Editing a helical minibinder against ribosomal protein eS24

The starting design was a 69-residue minibinder that laid two helices against small ribosomal subunit protein eS24 from Methanobacteriaceae. All structures and binding outcomes described here were predicted by computation, and none was measured.

Target sequence: MEIEFIEEKENKLFNRKEIKFYVDYDGEATPKVLDIKSKLVALLNTKKDLIVVDNVQPHYGEPKAIGYAKVYDTVDDLEYIETKHVIAKNEEPEEEPAEDAEDAEE

Starting binder sequence: NFEEREKRRAIRRIIFIYNLFVKKVTMALEELRRTGDIEKAIEDIEELYSIFVRRVIKTLEELRRRLNQ

Here is the predicted structure of the unmutated complex.
């Protein structure tokens, strides 16, 4: 897939850079949020703990999507501002080391 | 007493959250004046309001949990 940056804005209100981009995936499967995030981490030379891919909207009938990402100054800023649902969508799924450990945490 | 101390702490935290919210809204309005970008101001202020509500509710839920222990 190819990423084309449309717009990059600094937002001092939230201590973050706000990024709008196209994803072109002609001849490929529809990209997942984590695939887009991994590519953005490399392209923006940032850390995966500081970036959130917020919204990816495919164009009807085209192998293109418009996406929105936010790059925060600190992890604390990201965790204060973003909802748990958005953070969870941007985390890599981890295989649970044991079901017992997760049940004990509940 | 513990209950009153915990209530006071929660109230002080909520007042801090409110003061921060007012400051950030003021910043968003100053940015609106500078850029004239009304749609950006709406988006930013809506996000600020969402954060404010979420943080106030979380603080009260934490108080409720601590008083029920």
């Amino acid at each position: 897939m190819e990423i084309e940056f449309i717009e990059e804005k600094e937002n001092k209100l939230f201590n973050r850079k706000e990024i709008k981009f196209y994803v072109d995936y002609d001849g490929e499967a529809t990209p997942k949020v984590l695939d887009i995030k991994s590519k953005l981490v490399a392209l923006l030379n940032t850390k995966k703990d500081l970036i959130v891919v917020d919204n990816v909207q495919p164009h009807y009938g085209e192998p293109k999507a418009i996406g929105y990402a936010k790059v925060y100054d600190t992890v604390d800023d990201l965790e204060y501002i973003e909802t748990k649902h958005v953070i969870a969508k941007n985390e890599e799924p981890e295989e649970e080391p044991a079901e017992d450990a997760e049940d004990a945490e509940e | 007493n513990f209950e009153e101390r915990e209530k006071r702490r929660a109230i002080r935290r909520i007042i801090f959250i409110y003061n921060l919210f007012v400051k950030k809204v003021t910043m968003a309005l100053e940015e609106l004046r500078r850029t004239g970008d009304i749609e950006k101001a709406i988006e930013d202020i809506e996000e600020l309001y969402s954060i404010f509500v979420r943080r106030v509710i979380k603080t009260l839920e934490e108080l409720r949990r601590r008083l029920n222990q």

The binder covered two stretches of the target. Its K24, M27, A28, D44 and L48 gathered around the target loop bearing L13 and F14, while its K40 and E47 formed salt bridges with target E18 and R16. Binder L20, I51, R54 and R55 met the second stretch, around the helical residues Y80 and I81.

Round 1 made the edit E47D, shortening a binder glutamate that lay against target F14 and paired with R16. The variant scored below the starting design, which remained the running best. It could not be placed reliably on the target. Aspartate keeps the charge but is one carbon shorter, so reach may have mattered.

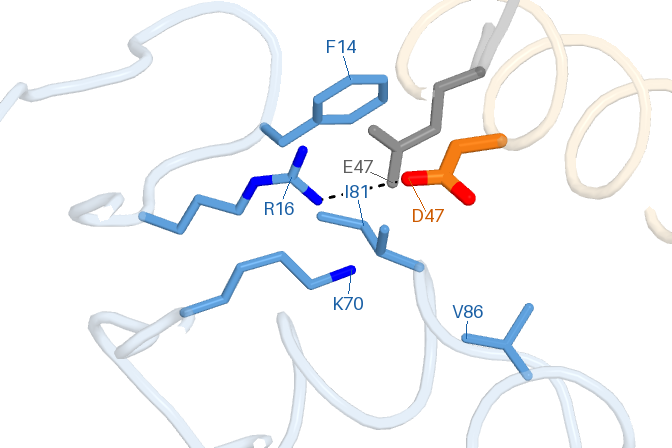
E47D near target F14, R16 and I81, with the old side chain in gray, the new one in orange and target residues in blue. Here and below, any dashes link polar atoms that lie close in one sampled model; only those that persist from model to model count as bonds in the text.

Round 2 tried K24V in the first helix, where the lysine touched target L13 and hydrogen-bonded to its backbone. This scored below the running best, and its binding mode was uncertain. A valine side chain is short and cannot donate a hydrogen bond, so it probably could not replace the lysine's hold on the loop.

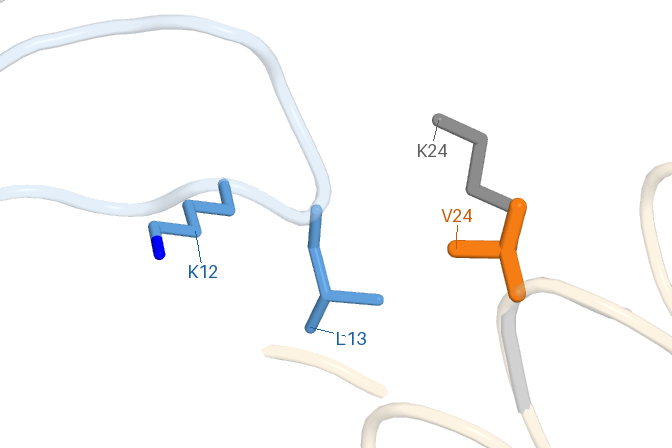
K24V overlaid on the earlier pose, beside target K12 and L13.

Round 3 combined M27V and E47R. The methionine had rested on target L13, and the glutamate had contacted F14 and R16. Together the edits scored below the running best and gave no dependable pose. An arginine facing target R16 could turn attraction into repulsion, and valine might fall short of L13, but neither edit was tested alone.

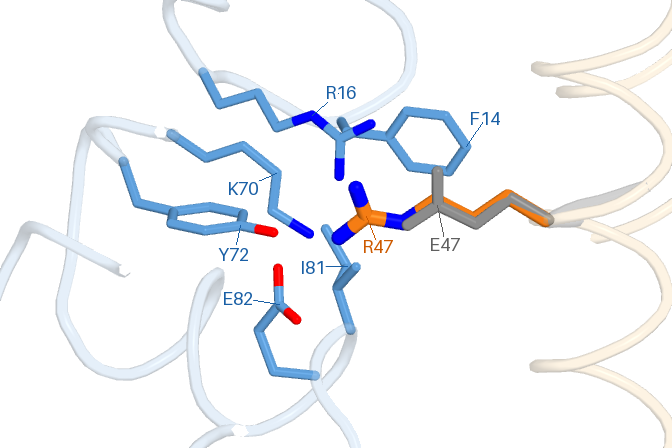
E47R overlaid on the earlier pose, near target F14, R16 and E82.

In round 4, I51Y replaced a binder isoleucine nestled among target F14, Y80 and I81. The result scored below the running best. Its contacts could not be assigned with confidence, though a tyrosine ring may have been too bulky for that space.

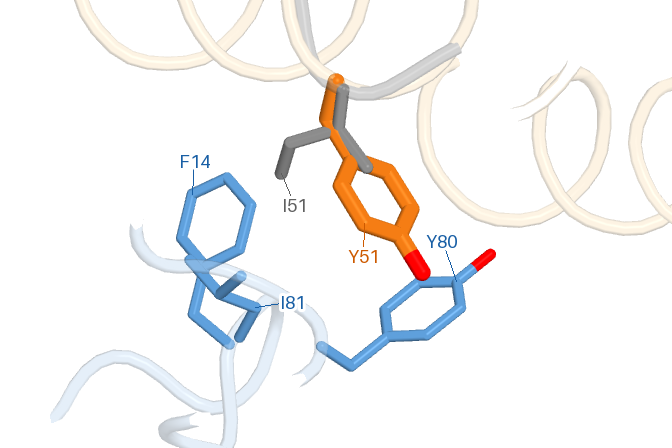
I51Y overlaid on the earlier pose, among target F14, Y80 and I81.

Round 5 returned to the lysine on target L13 with K24Q. Glutamine scored below the running best and left the binder's placement unsettled. Because glutamine can donate hydrogen bonds, that ability alone seemed insufficient, and the lysine's longer hydrocarbon stem may also have counted.

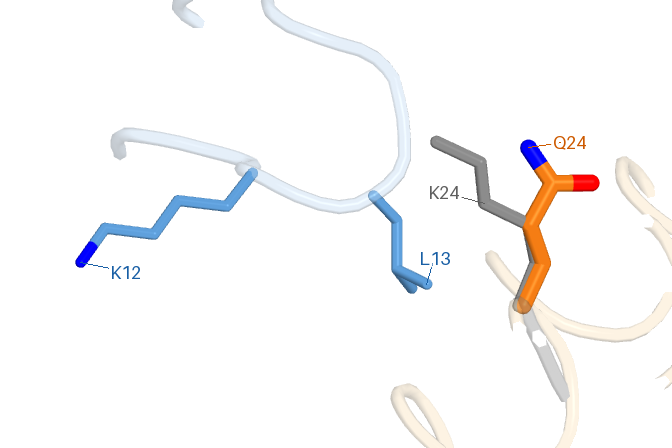
K24Q overlaid on the earlier pose, next to target K12 and L13.

Round 6 paired D44N with E61R. Binder D44 hydrogen-bonded to target N11, touched L13 and F14, and sat near the similarly charged E18, whereas binder E61 had no consistent partner. The pair scored above the running best, and both edits were carried forward. N44 kept the hydrogen bond and packing without the negative charge, and R61 reached E106 at the target's acidic tail. Either change could have improved the charge match, and their contributions could not be separated.

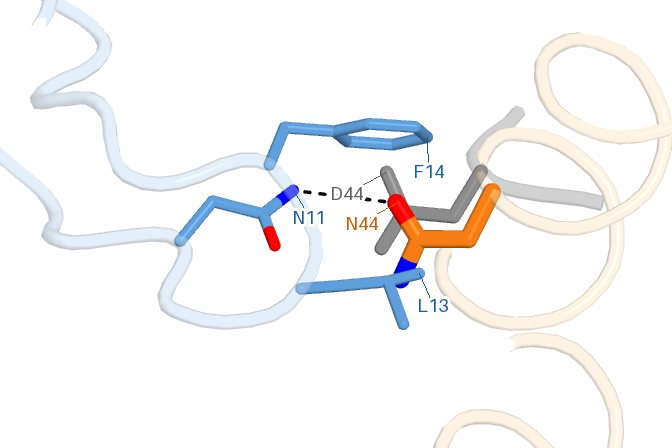
D44N with target N11, L13 and F14.

Round 7 applied L20V to a binder leucine lying against target Y80. It scored below the running best. Valine only grazed the ring, and binder R55 lost its hydrogen bond to the backbone of target E79. In this version of the binder, the longer leucine may have helped steady that part of the interface.

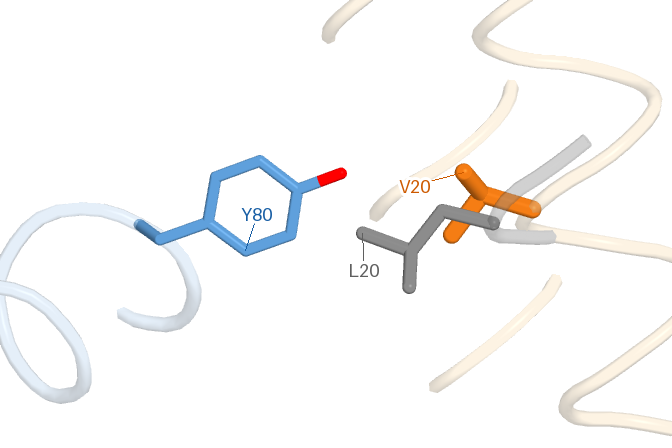
L20V beside target Y80.

Round 8 introduced L48F and R54K. The leucine had contacted target L13 and F14, while the arginine had hydrogen-bonded to the backbone of I81 and leaned on T83. The variant scored far below the running best, with no trustworthy pose. Phenylalanine might have crowded the loop, and lysine might have failed to reproduce the arginine's contacts. Either or both could have been responsible.

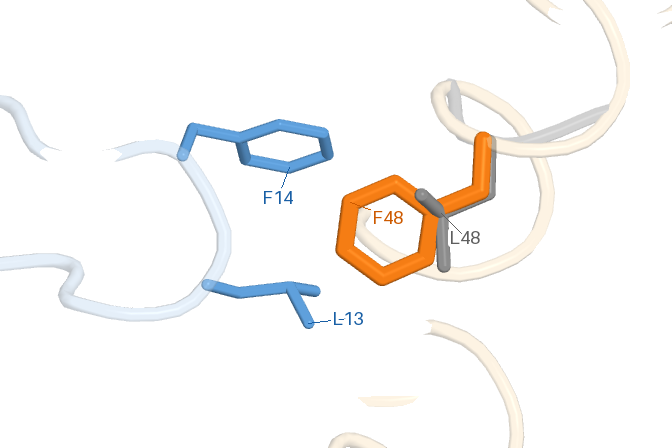
L48F overlaid on the earlier pose, against target L13 and F14.

Round 9 tested K24W, exchanging the lysine that held target L13 for a large aromatic residue. It scored about level with the running best and was not kept. Tryptophan spread across target L13, F14, Y80 and I81, but the backbone hydrogen bond disappeared and binder L48 lost contact with L13. The gains and losses may have cancelled.

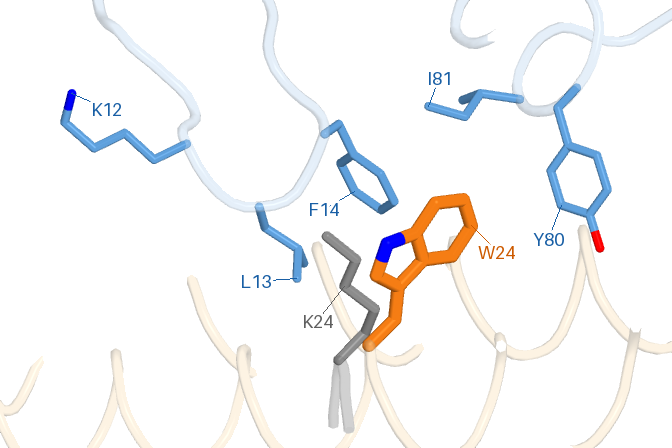
K24W among target L13, F14, Y80 and I81.

In round 10, I17D changed a binder isoleucine that only brushed target Y80. This scored above the running best and was adopted. Aspartate lay against Y80 and hydrogen-bonded to it. Elsewhere, binder E47 was no longer close to the acidic target E82, although binder R55 lost its backbone hydrogen bonds to E79 and Y80, and binder K58 approached the positive target K84. The benefit could have come from the new bond, or from a small resettling once the isoleucine was gone.

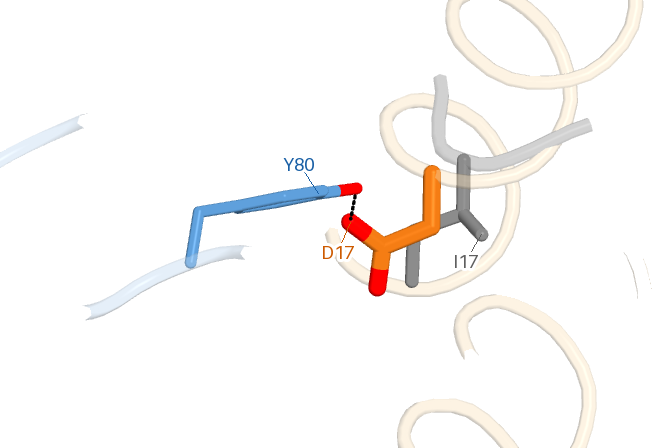
I17D beside target Y80.

Round 11 repeated L20V with D17 now present, again shortening the leucine on target Y80. The variant scored about the same as the running best, and leucine stayed. This time valine remained in full contact with the ring, perhaps because nearby D17 helped hold Y80 in position.

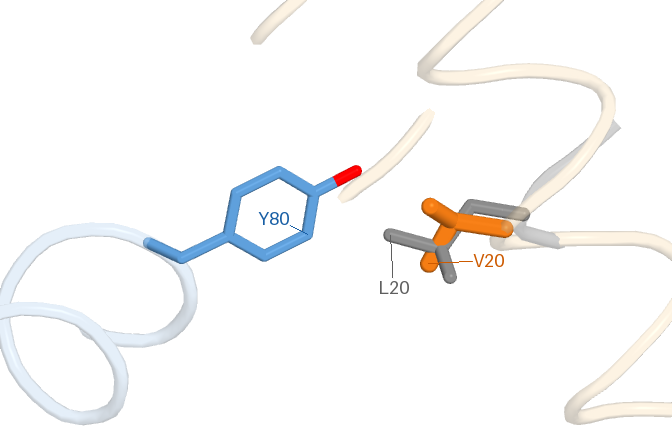
L20V with the side chain of target Y80.

Round 12 revisited K24W, with the lysine still touching target L13 and bonding to its backbone. The edit scored above the running best and was carried forward. Tryptophan contacted target F14, Y80 and I81 and now also preserved the hydrogen bond to L13, although binder N44 lost contact with F14 and binder L48 with L13. An indole ring offers both a broad nonpolar face and an NH donor, and using both plausibly distinguished this result from round 9.

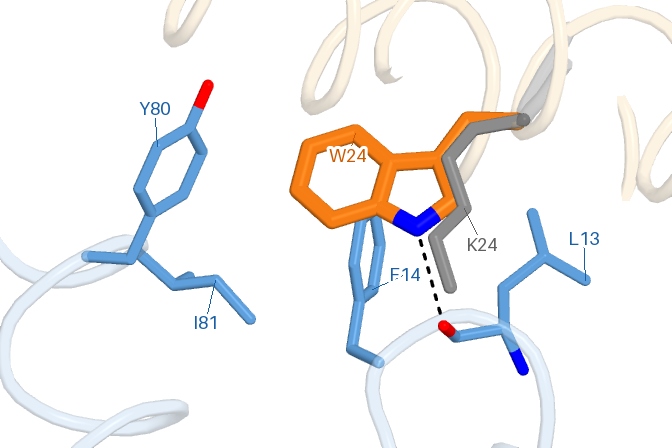
K24W with target L13, F14, Y80 and I81.

Round 13 made L48A, trimming a binder leucine whose remaining partner was target F14. Alanine scored above the running best and was retained. It made only slight contact with F14, and binder I51 lost its own contact with that ring. These losses do not explain the gain, though a smaller residue may have left more room for binder W24.

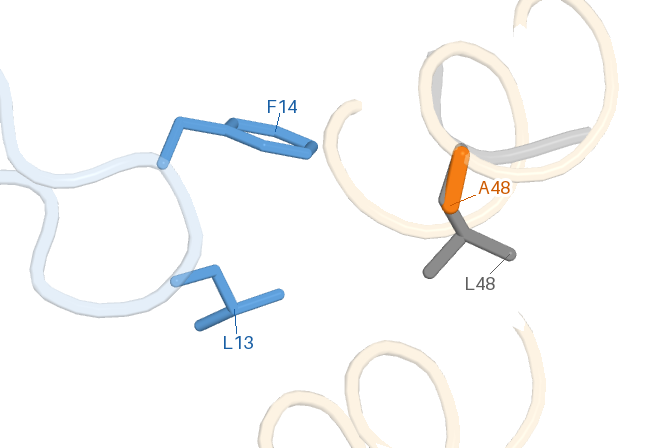
L48A near target L13 and F14.

Round 14 tried L20I, moving the branch point of the binder side chain that rested on target Y80. It scored on a par with the running best and was set aside. Isoleucine also packed against Y80, suggesting that the exact aliphatic shape mattered little here.

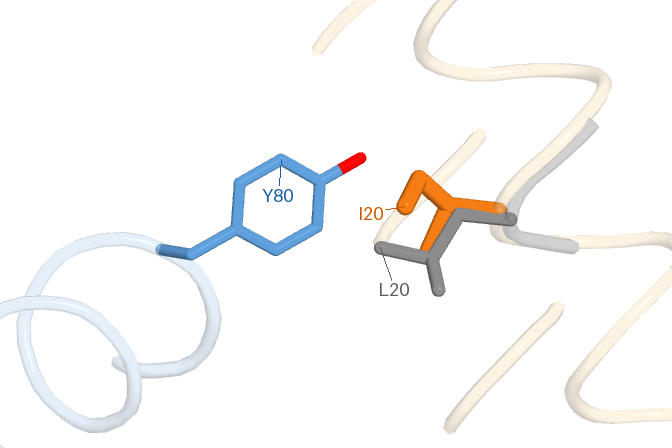
L20I against target Y80.

Round 15 tested E47D on the updated binder, whose glutamate still touched target F14 and paired with R16. The variant scored below the running best. Aspartate kept both interactions, so no lost contact accounted for the result. The shorter chain may have made them with poorer geometry, which would also fit round 1.

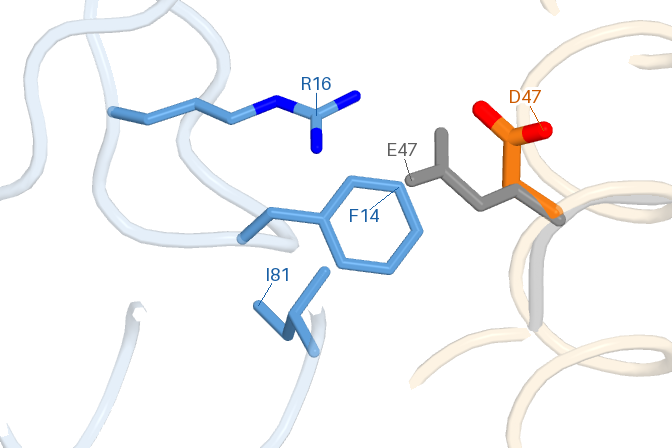
E47D with target F14, R16 and I81.

In round 16, D17G removed the binder side chain that hydrogen-bonded to target Y80. Glycine scored roughly even with the running best, so aspartate remained. Little contact with Y80 survived at this position, but binder R55 regained its bond to the backbone of target E79. One bond may have compensated for the other, or the gain in round 10 may have owed more to removing isoleucine than to adding aspartate.

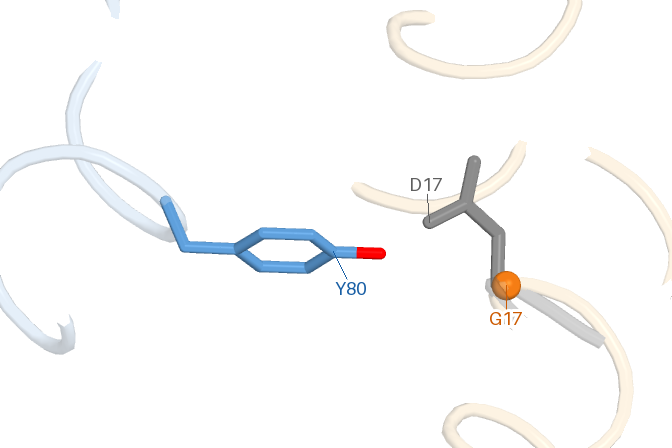
D17G near target Y80.

Round 17 made F16Y at a binder phenylalanine that only skimmed target Y80. It scored about the same as the running best and was not adopted. Tyrosine was equally peripheral, and its hydroxyl apparently found no partner on the target.

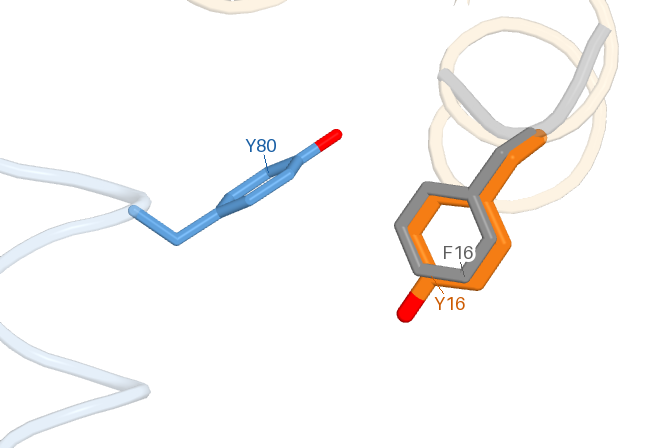
F16Y near target Y80.

The best design overall came from round 13 and carried I17D, K24W, D44N, L48A and E61R. It scored far above the starting design, and its interface was predicted with confidence.

Final binder sequence: NFEEREKRRAIRRIIFDYNLFVKWVTMALEELRRTGDIEKAIENIEEAYSIFVRRVIKTLRELRRRLNQ

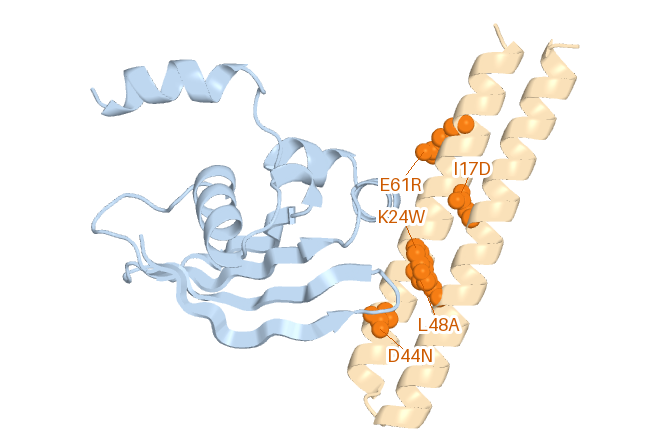
The final complex, with the target in pale blue, the binder in pale orange and the side chains that differ from the start as orange spheres.

The predictions favored a binder that bridged the target's L13 and F14 loop and its Y80 and I81 patch. Tryptophan at binder position 24 did this best when it also hydrogen-bonded to the L13 backbone, and with it present, alanine was preferred to leucine at 48. Isoleucine at 51 and an aliphatic residue at 20, most dependably leucine, covered target Y80. At 17, aspartate was favored over isoleucine, and glycine later served about as well.

Around this core, the predictions favored a full-length glutamate at binder position 47, facing target R16. The best design also kept M27 on target L13, K40 paired with E18 and R54 on the I81 backbone, and it gained a neutral N44 at target N11 together with R61, though none of these was tested alone. The changes to avoid, by these predictions, were valine or glutamine at 24, aspartate at 47, tyrosine at 51, M27V with E47R, and especially L48F with R54K.